Client: The target is an ABC transporter substrate-binding protein from Oceanospirillales, possibly just one domain of it: MAALASRYAGAEPVPVFYQVWDEPLMSVNDAHLIGQVVSICGGVNVFGDLARLVPRIDDESVLAADPEAIIAGGMGEENRHWLTHWEQYSSLTAVARGNLFFVPPSLIQRPTPRLLEGSRILCEKLEVARGRR

The starting binder is this antibody Fv: VH: EVQLQESGPGLAKPSQTLSLTCSVTGSSMKYYDWNWIRKFPGNKLEYMGYINFNGSTSYNPSLKSQISITRDTSKNHYYLQLNSVTTEDTATYYCARSRRAIGYLNVWGTGTTVTVSS VL: DIVLTQSPASLPVSLGQRATISCRASKSLKNEILNFLHWYQQKPGQPPKPLIYLASVLQSGVPARFSGSGSGTDFTLNIHPVEEEDAATYYCQHTLQSPRTFGGGTKLEIK

Folding the sequences together gives this model.
């Protein structure tokens, strides 16, 4: 983890929405394990300041925040289809730039040995987003 | 390269309002926190507070009745206002940038010394 | 408020030796996988300089002779070998919660 933090320490901030559930729509805050991985990668969690670890949000809040990247990686490995929901909002920066990413939740939801692999994937996705600016 | 520079009076009188400016160059103000810190005679550091780009502030509770941090995004400036100063507010004042969530102060200004005396 | 206690307050060290500076927190600074503890170096007449963040991550441009370790409540800054330019005051700071507080400082002196 320290090597990743060092590698991305100078990276430009990327505003990120991380989606962990679809109905109700849910994210994570900065205190959550996933939120800490986002921070290590130089991401700025658009819902980071919310009090709950796993806050309930709505589409309007995501539109107002206008993230540069949307990452889906919630319950189960079959949640890639959550990303198609956002395609209807063509004015969202993440949508306009094609920054709709999937991270396998089994790699990142718990502090297991595989967390480093999930974190590398998330950091690489944010590098893609930086490159599309 | 990112540069922060404080400016303000070198002297203030007790009961006055102290006003300082931080000029930010080489960095967007977006998605960072913009902090004020002071160093007292005797070399103690006190974290004063921050403003983020959205205008939300967080203040040290010990200062909450006296402190105001504001910004002017068109000038890439942010400001410290400290009301009702006393000789105990004599310090070197620093502005500093931090990443959101992590909070470490990764760029510092050069500092400006303010003496409060009658 | 979380109190950070640094020790020693003053640390005389000979060139080439190891300097060890301690920062102890009144509450754990670890949240999930991160320790929200940072180190700064301040030389006379200069602003503080970022040194180490998240307990152990070296700031870009800082020499490899600096290292940070620890977790939870007990943290250490090590300098080995100590060089003449390392004469400075070293501060720890936490950013876990408001207010974000500093340690009292450790003055490193070359003997």
């Amino acid at each position: 983890m320290a090597a990743l933090a060092s590698r991305y320490a100078g990276a430009e901030p990327v505003p990120v929405f991380y989606q962990v559930w679809d109905e109700p729509l849910m994210s994570v805050n900065d205190a959550h394990l996933i939120g800490q991985v986002v921070s290590i990668c130089g991401g700025v969690n658009v819902f980071g300041d919310l009090a709950r670890l796993v806050p309930r949000i709505d589409d309007e809040s995501v539109l107002a925040a206008d993230p540069e990247a949307i990452i889906a990686g919630g319950m189960g490995e079959e949640n890639r289809h959550w990303l198609t929901h956002w395609e209807q909002y063509s004015s969202l920066t993440a949508v306009a730039r094609g920054n709709l990413f999937f991270v396998p939740p089994s790699l990142i939801q718990r502090p297991t040995p595989r967390l480093l692999e999930g974190s590398r994937i998330l950091c690489e996705k944010l590098e893609v987003a930086r490159g599309r600016r | 390269e990112v540069q922060l520079q404080e400016s303000g009076p070198g002297l203030a009188k007790p009961s006055q309002t102290l006003s300082l400016t931080c000029s930010v160059t080489g960095s967007s103000m977006k998605y960072y926190d913009w902090n004020w810190i002071r160093k007292f005679p005797g070399n103690k550091l006190e974290y004063m507070g921050y403003i983020n780009f959205n205008g939300s502030t967080s203040y040290n509770p010990s200062l909450k009745s006296q402190i105001s941090i504001t910004r002017d995004t068109s000038k890439n400036h942010y400001y410290l206002q400290l009301n009702s100063v006393t000789t105990e507010d004599t310090a070197t004042y620093y502005c500093a940038r931090s990443r959101r969530a992590i909070g470490y102060l990764n760029v510092w200004g050069t500092g400006t010394t303010v003496t409060v005396s009658s | 408020d979380i109190v950070l206690t640094q020790s020693p307050a003053s640390l005389p060290v000979s060139l080439g030796q190891r300097a060890t500076i301690s920062c102890r927190a009144s509450k754990s600074l670890k949240n999930e996988i991160l320790n929200f503890l940072h180190w700064y170096q301040q030389k006379p007449g200069q602003p503080p300089k970022p040194l180490i963040y998240l307990a152990s991550v070296l700031q870009s441009g800082v020499p490899a002779r600096f290292s940070g370790s620890g977790s939870g409540t007990d943290f250490t800054l090590n300098i080995h070998p100590v060089e003449e330019e390392d004469a400075a005051t070293y501060y720890c700071q936490h950013t876990l919660q408001s207010p974000r507080t500093f340690g009292g400082g450790t003055k490193l002196e070359i003997k």

Where do they meet?

Consultant: Every structure and outcome here is a prediction from modeled complexes, and none is measured. Numbering is sequential along each chain. The heavy chain covers target P13, P15, D30, S39, V44 and D49. Light CDR-L1 lies against the helical residues L33, Q36, I40 and L115 of the target, while light Y53 and V57 meet its N-terminal helix.

Client: Taking the start as the reference, what about heavy Y to R at position 32 with light L to H at position 34?

Consultant: The calculation strongly disfavors it, and no reliable pose emerges. In the reference, heavy Y32 rests on target P13, and light L34 against target Q36 and I40. Both replacements are more polar and may suit those surfaces poorly.

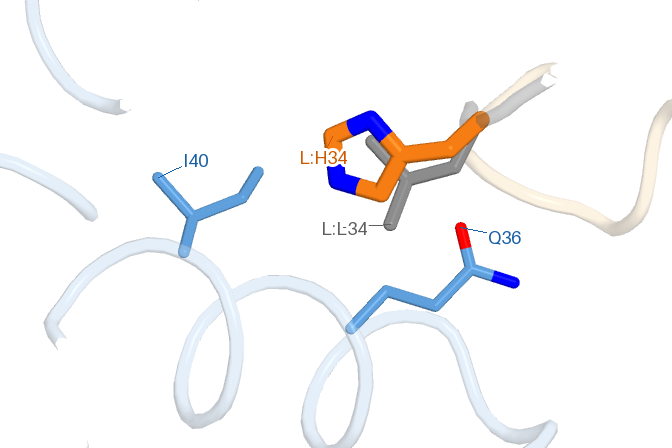
Light L to H at position 34, overlaid on the reference pose near target Q36 and I40, with the old side chain gray, the new orange and the target blue. In every panel, a dashed line is a polar contact in that particular model; some don't hold up in repeat predictions, and the text doesn't count them.

Client: And heavy R to L at position 99 with light L to P at position 58?

Consultant: That comes out behind in the prediction. R99, in CDR-H3, hydrogen-bonds to the backbone of target S39, which a leucine side chain cannot do. Neither residue at light 58 holds a contact, and light I33 stops packing against target Q36.

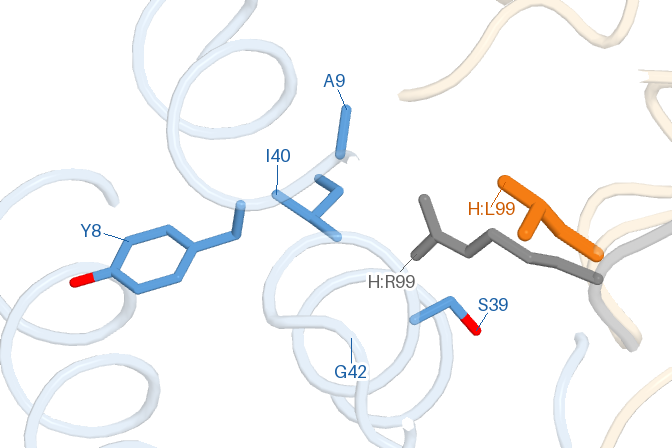
Heavy R to L at position 99, with target A9, S39 and I40.

Client: Suppose the heavy chain takes Y to V at position 32 and A to K at position 101.

Consultant: It falls far behind, with no dependable pose. The old residues touch target P13 and D30 respectively. Lysine beside aspartate sounds attractive, but nothing here shows a salt bridge forming.

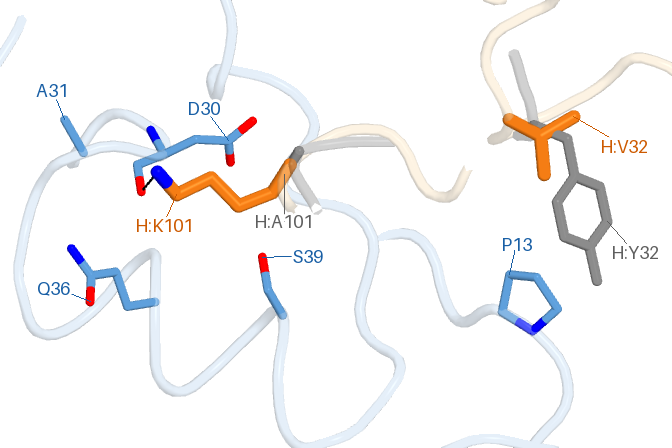
Heavy Y to V at position 32 and A to K at position 101, with target P13 and D30.

Client: How about heavy R to K at position 99 and light L to Q at position 34?

Consultant: This design is heavily disfavored, and its placement is uncertain. Lysine keeps the charge but lacks arginine's broad hydrogen-bonding head, used at target S39. Glutamine puts a polar group where leucine meets target I40. Either could be responsible.

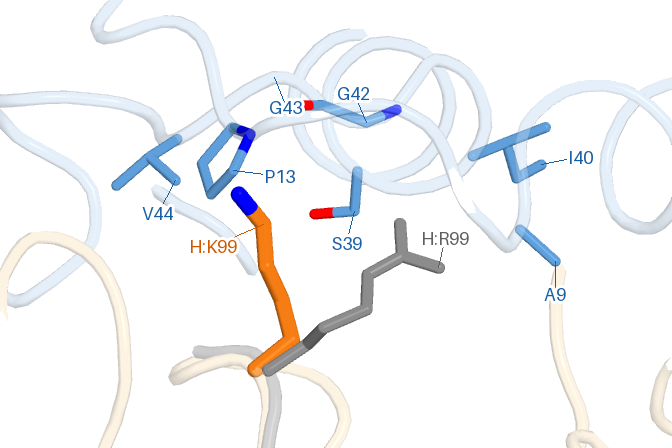
Heavy R to K at position 99, overlaid on the reference pose near target S39 and I40.

Client: What of heavy Y to W at position 32 with light I to V at position 33?

Consultant: The prediction puts it about level with the reference, which stays. Tryptophan still covers target P13. Valine retains the nonpolar contacts with target L33 and L115 but loses Q36. Heavy R99 trades the backbone of target S39 for that of A9 and A11.

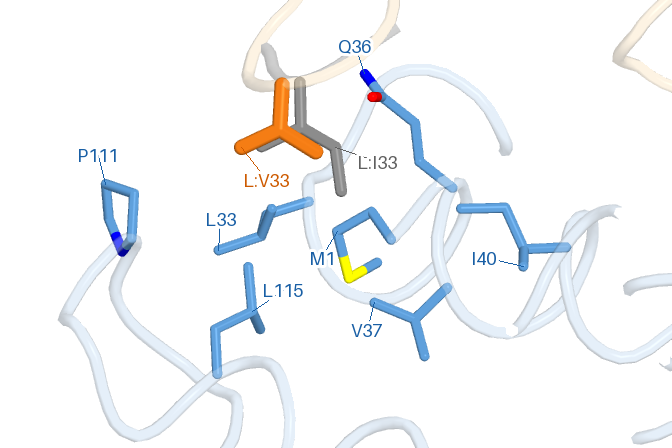
Light I to V at position 33, with target L33, Q36 and L115.

Client: And heavy R to L at position 99 with light Y to N at position 53?

Consultant: The calculation disfavors it. Leucine gives up the bond to target S39 and only grazes P13. Asparagine, probably too short, loses the framework tyrosine's bond to the target A5 backbone. Heavy R100 gains polar contacts with target D30 and N45, apparently without compensating.

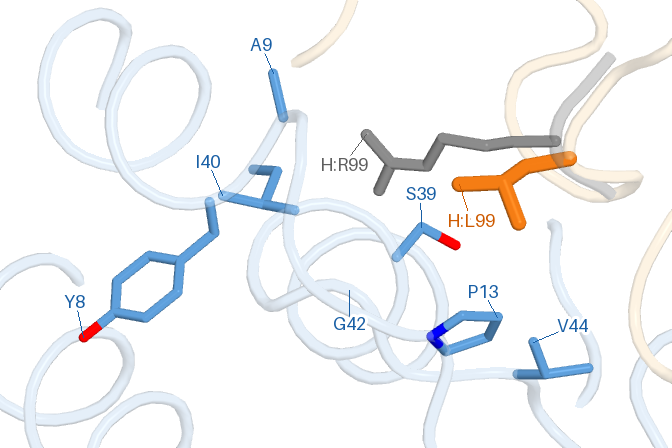
Heavy R to L at position 99, with target P13 and S39.

Client: What happens with heavy I to Y at position 102 and light I to T at position 33?

Consultant: It comes out far behind, without a trustworthy pose. Tyrosine may crowd target S39, where heavy I102 sits, or threonine may be too polar for target L33 and L115.

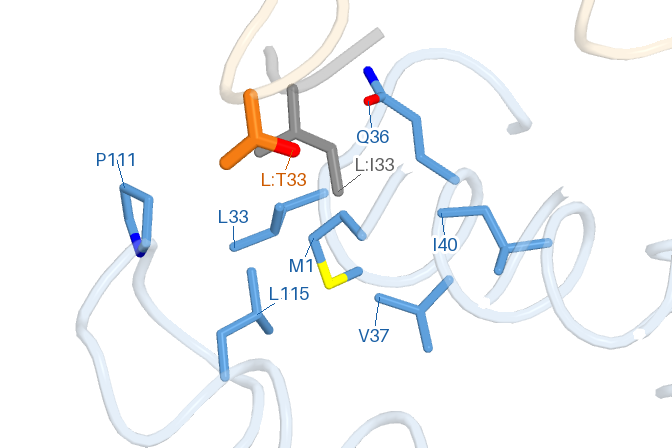
Light I to T at position 33, with target L33, Q36 and L115.

Client: Consider light L to A at position 34 and V to I at position 57.

Consultant: The pair is disfavored. Isoleucine adds target A5 to valine's contacts with A2 and S6, and the heavy chain gains polar contacts. But alanine loses target Q36 and I40, and light N31 and I33 lose their backbone bonds to Q36. L34 may therefore brace the whole loop.

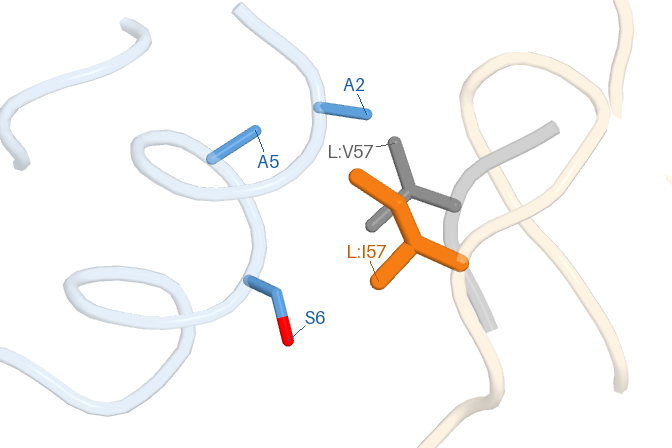
Light V to I at position 57, with target A2, A5 and S6.

Client: How does heavy Y to I at position 32 fare with light E to Y at position 32?

Consultant: It comes out behind. Isoleucine loses the ring's contact with target P13. The new light tyrosine keeps target L33 but exchanges Q36 for H32, while light I33 also leaves Q36 and touches target M1.

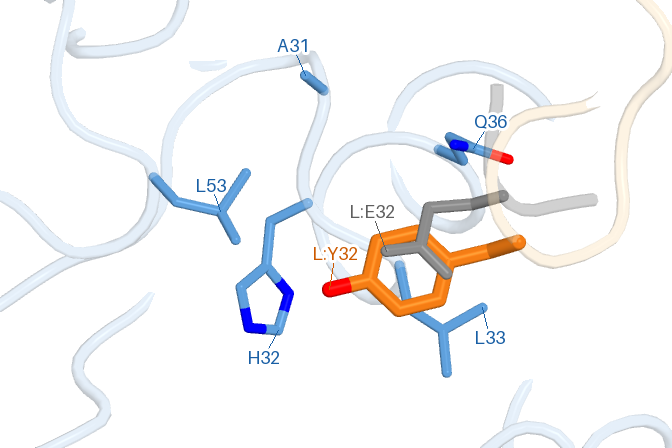
Light E to Y at position 32, with target H32, L33 and Q36.

Client: What about heavy A to F at position 101 and I to L at position 102?

Consultant: The calculation favors this design, making it the reference. Alanine touches only target D30, whereas phenylalanine also reaches A31 and Q36. Leucine keeps isoleucine's contact with target S39. The broader packing may offset light I33 and L34 losing their backbone bonds to Q36, though neither mutation is tested alone.

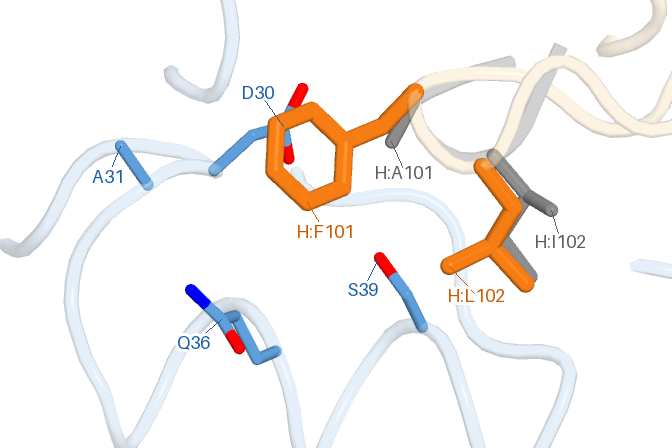
Heavy A to F at position 101 and I to L at position 102, with target D30, A31, Q36 and S39.

Client: And heavy F to Y at position 53 with light N to L at position 31?

Consultant: That comes out ahead, and both mutations carry forward. The CDR-H2 tyrosine settles against target V44, where phenylalanine has no lasting contact. Light L31 keeps the backbone bond to target Q36 and adds packing on A31, although heavy F101 leaves Q36. Extra nonpolar coverage is a plausible explanation.

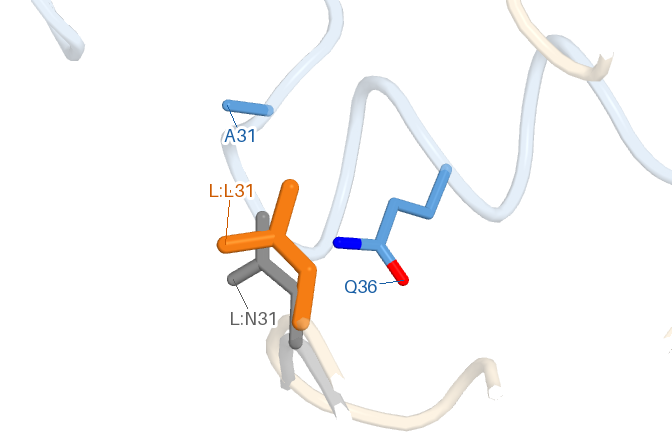
Light N to L at position 31, with target A31 and Q36.

Client: Suppose the heavy chain takes N to K at position 54 and R to H at position 100.

Consultant: The design is favored and becomes the reference. Where asparagine holds no contact, lysine forms a salt bridge with target D49 and a hydrogen bond to the V46 backbone. Histidine keeps arginine's packing on target V44 and replaces its D49 salt bridge with a hydrogen bond. Engaging that carboxylate from both CDR-H2 and CDR-H3 may be the advantage.

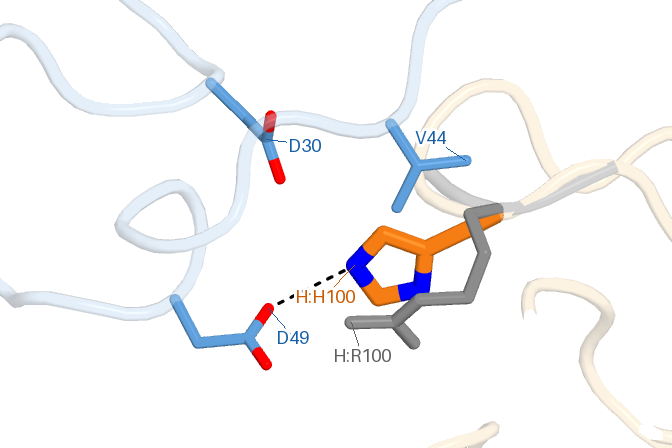
Heavy R to H at position 100, with target V44 and D49.

Client: What of light V to R at position 57 and L to N at position 58?

Consultant: The prediction puts it far behind. Arginine keeps target A2 and A5 but loses S6, which either residue at 58 merely brushes. Such small contact changes hardly explain the drop, though a charge may sit badly against these alanines.

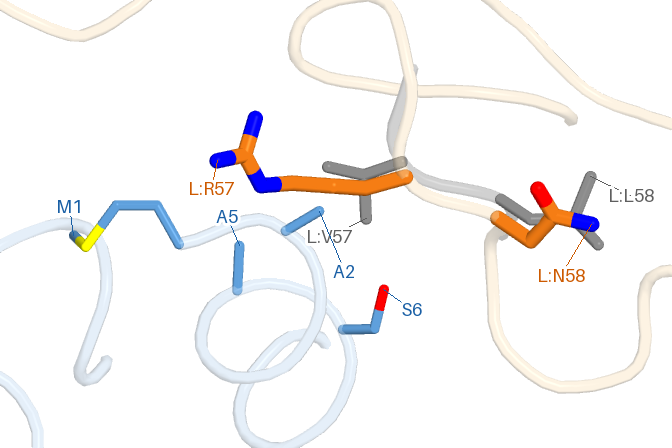
Light V to R at position 57 and L to N at position 58, with target A2, A5 and S6.

Client: How about heavy R to Y at position 99 and light Y to W at position 53?

Consultant: They come out roughly even with the reference, so neither is kept. R99 now bonds to the backbone of target A9 and S39; tyrosine retains only A9. Tryptophan still covers target A9 and swaps the A5 hydrogen bond for packing. Heavy K54 loses its salt bridge.

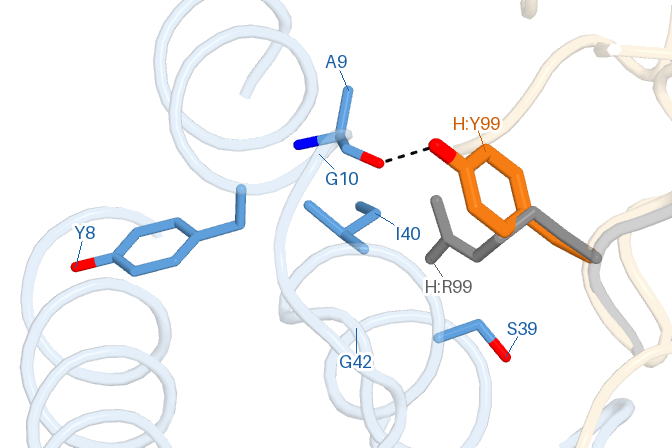
Heavy R to Y at position 99, with target A9 and S39.

Client: And heavy Y to F at position 32 with light L to F at position 31?

Consultant: It is disfavored by the calculation. Heavy F32 still meets target P13, light F31 keeps target A31 and Q36, and heavy F101 gains A31. The contacts leave the setback unexplained.

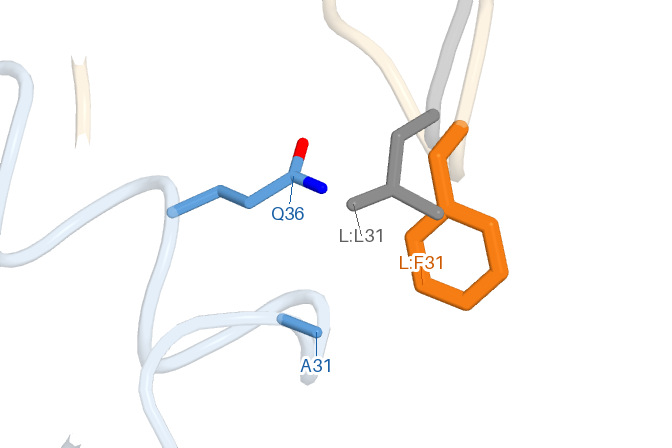
Light L to F at position 31, with target A31 and Q36.

Client: Which design is best overall?

Consultant: The one carrying heavy Y53, K54, H100, F101 and L102 with light L31. It comes out far ahead of the start in the prediction, with a confidently modeled interface.

Its sequence is: VH: EVQLQESGPGLAKPSQTLSLTCSVTGSSMKYYDWNWIRKFPGNKLEYMGYINYKGSTSYNPSLKSQISITRDTSKNHYYLQLNSVTTEDTATYYCARSRHFLGYLNVWGTGTTVTVSS VL: DIVLTQSPASLPVSLGQRATISCRASKSLKLEILNFLHWYQQKPGQPPKPLIYLASVLQSGVPARFSGSGSGTDFTLNIHPVEEEDAATYYCQHTLQSPRTFGGGTKLEIK

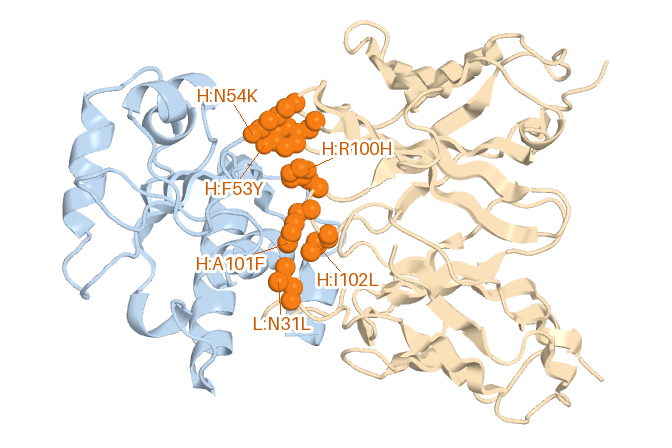
The final complex, with the target pale blue, the binder pale orange and side chains differing from the start as orange spheres.

Client: So what does this target want?

Consultant: Paired mutations blur individual credit, but the predictions favor tyrosines at heavy 31, 32 and 53 over the target's P13, P15 and V44 patch, and heavy K54 and H100 around its D49. Heavy 99 appears to need a long hydrogen-bond donor, arginine or tyrosine, for the target backbone. Heavy F101 and L102 cover target D30 and S39.

On the light chain, they favor aliphatic residues at 31, 33 and 34, with the loop's backbone bonding to target Q36, plus an aromatic at 53 and valine at 57 against the N-terminal helix. They argue against polar residues at light 33, 34 and 57, shrinking light 34, removing the ring at heavy 32, and leucine at heavy 99.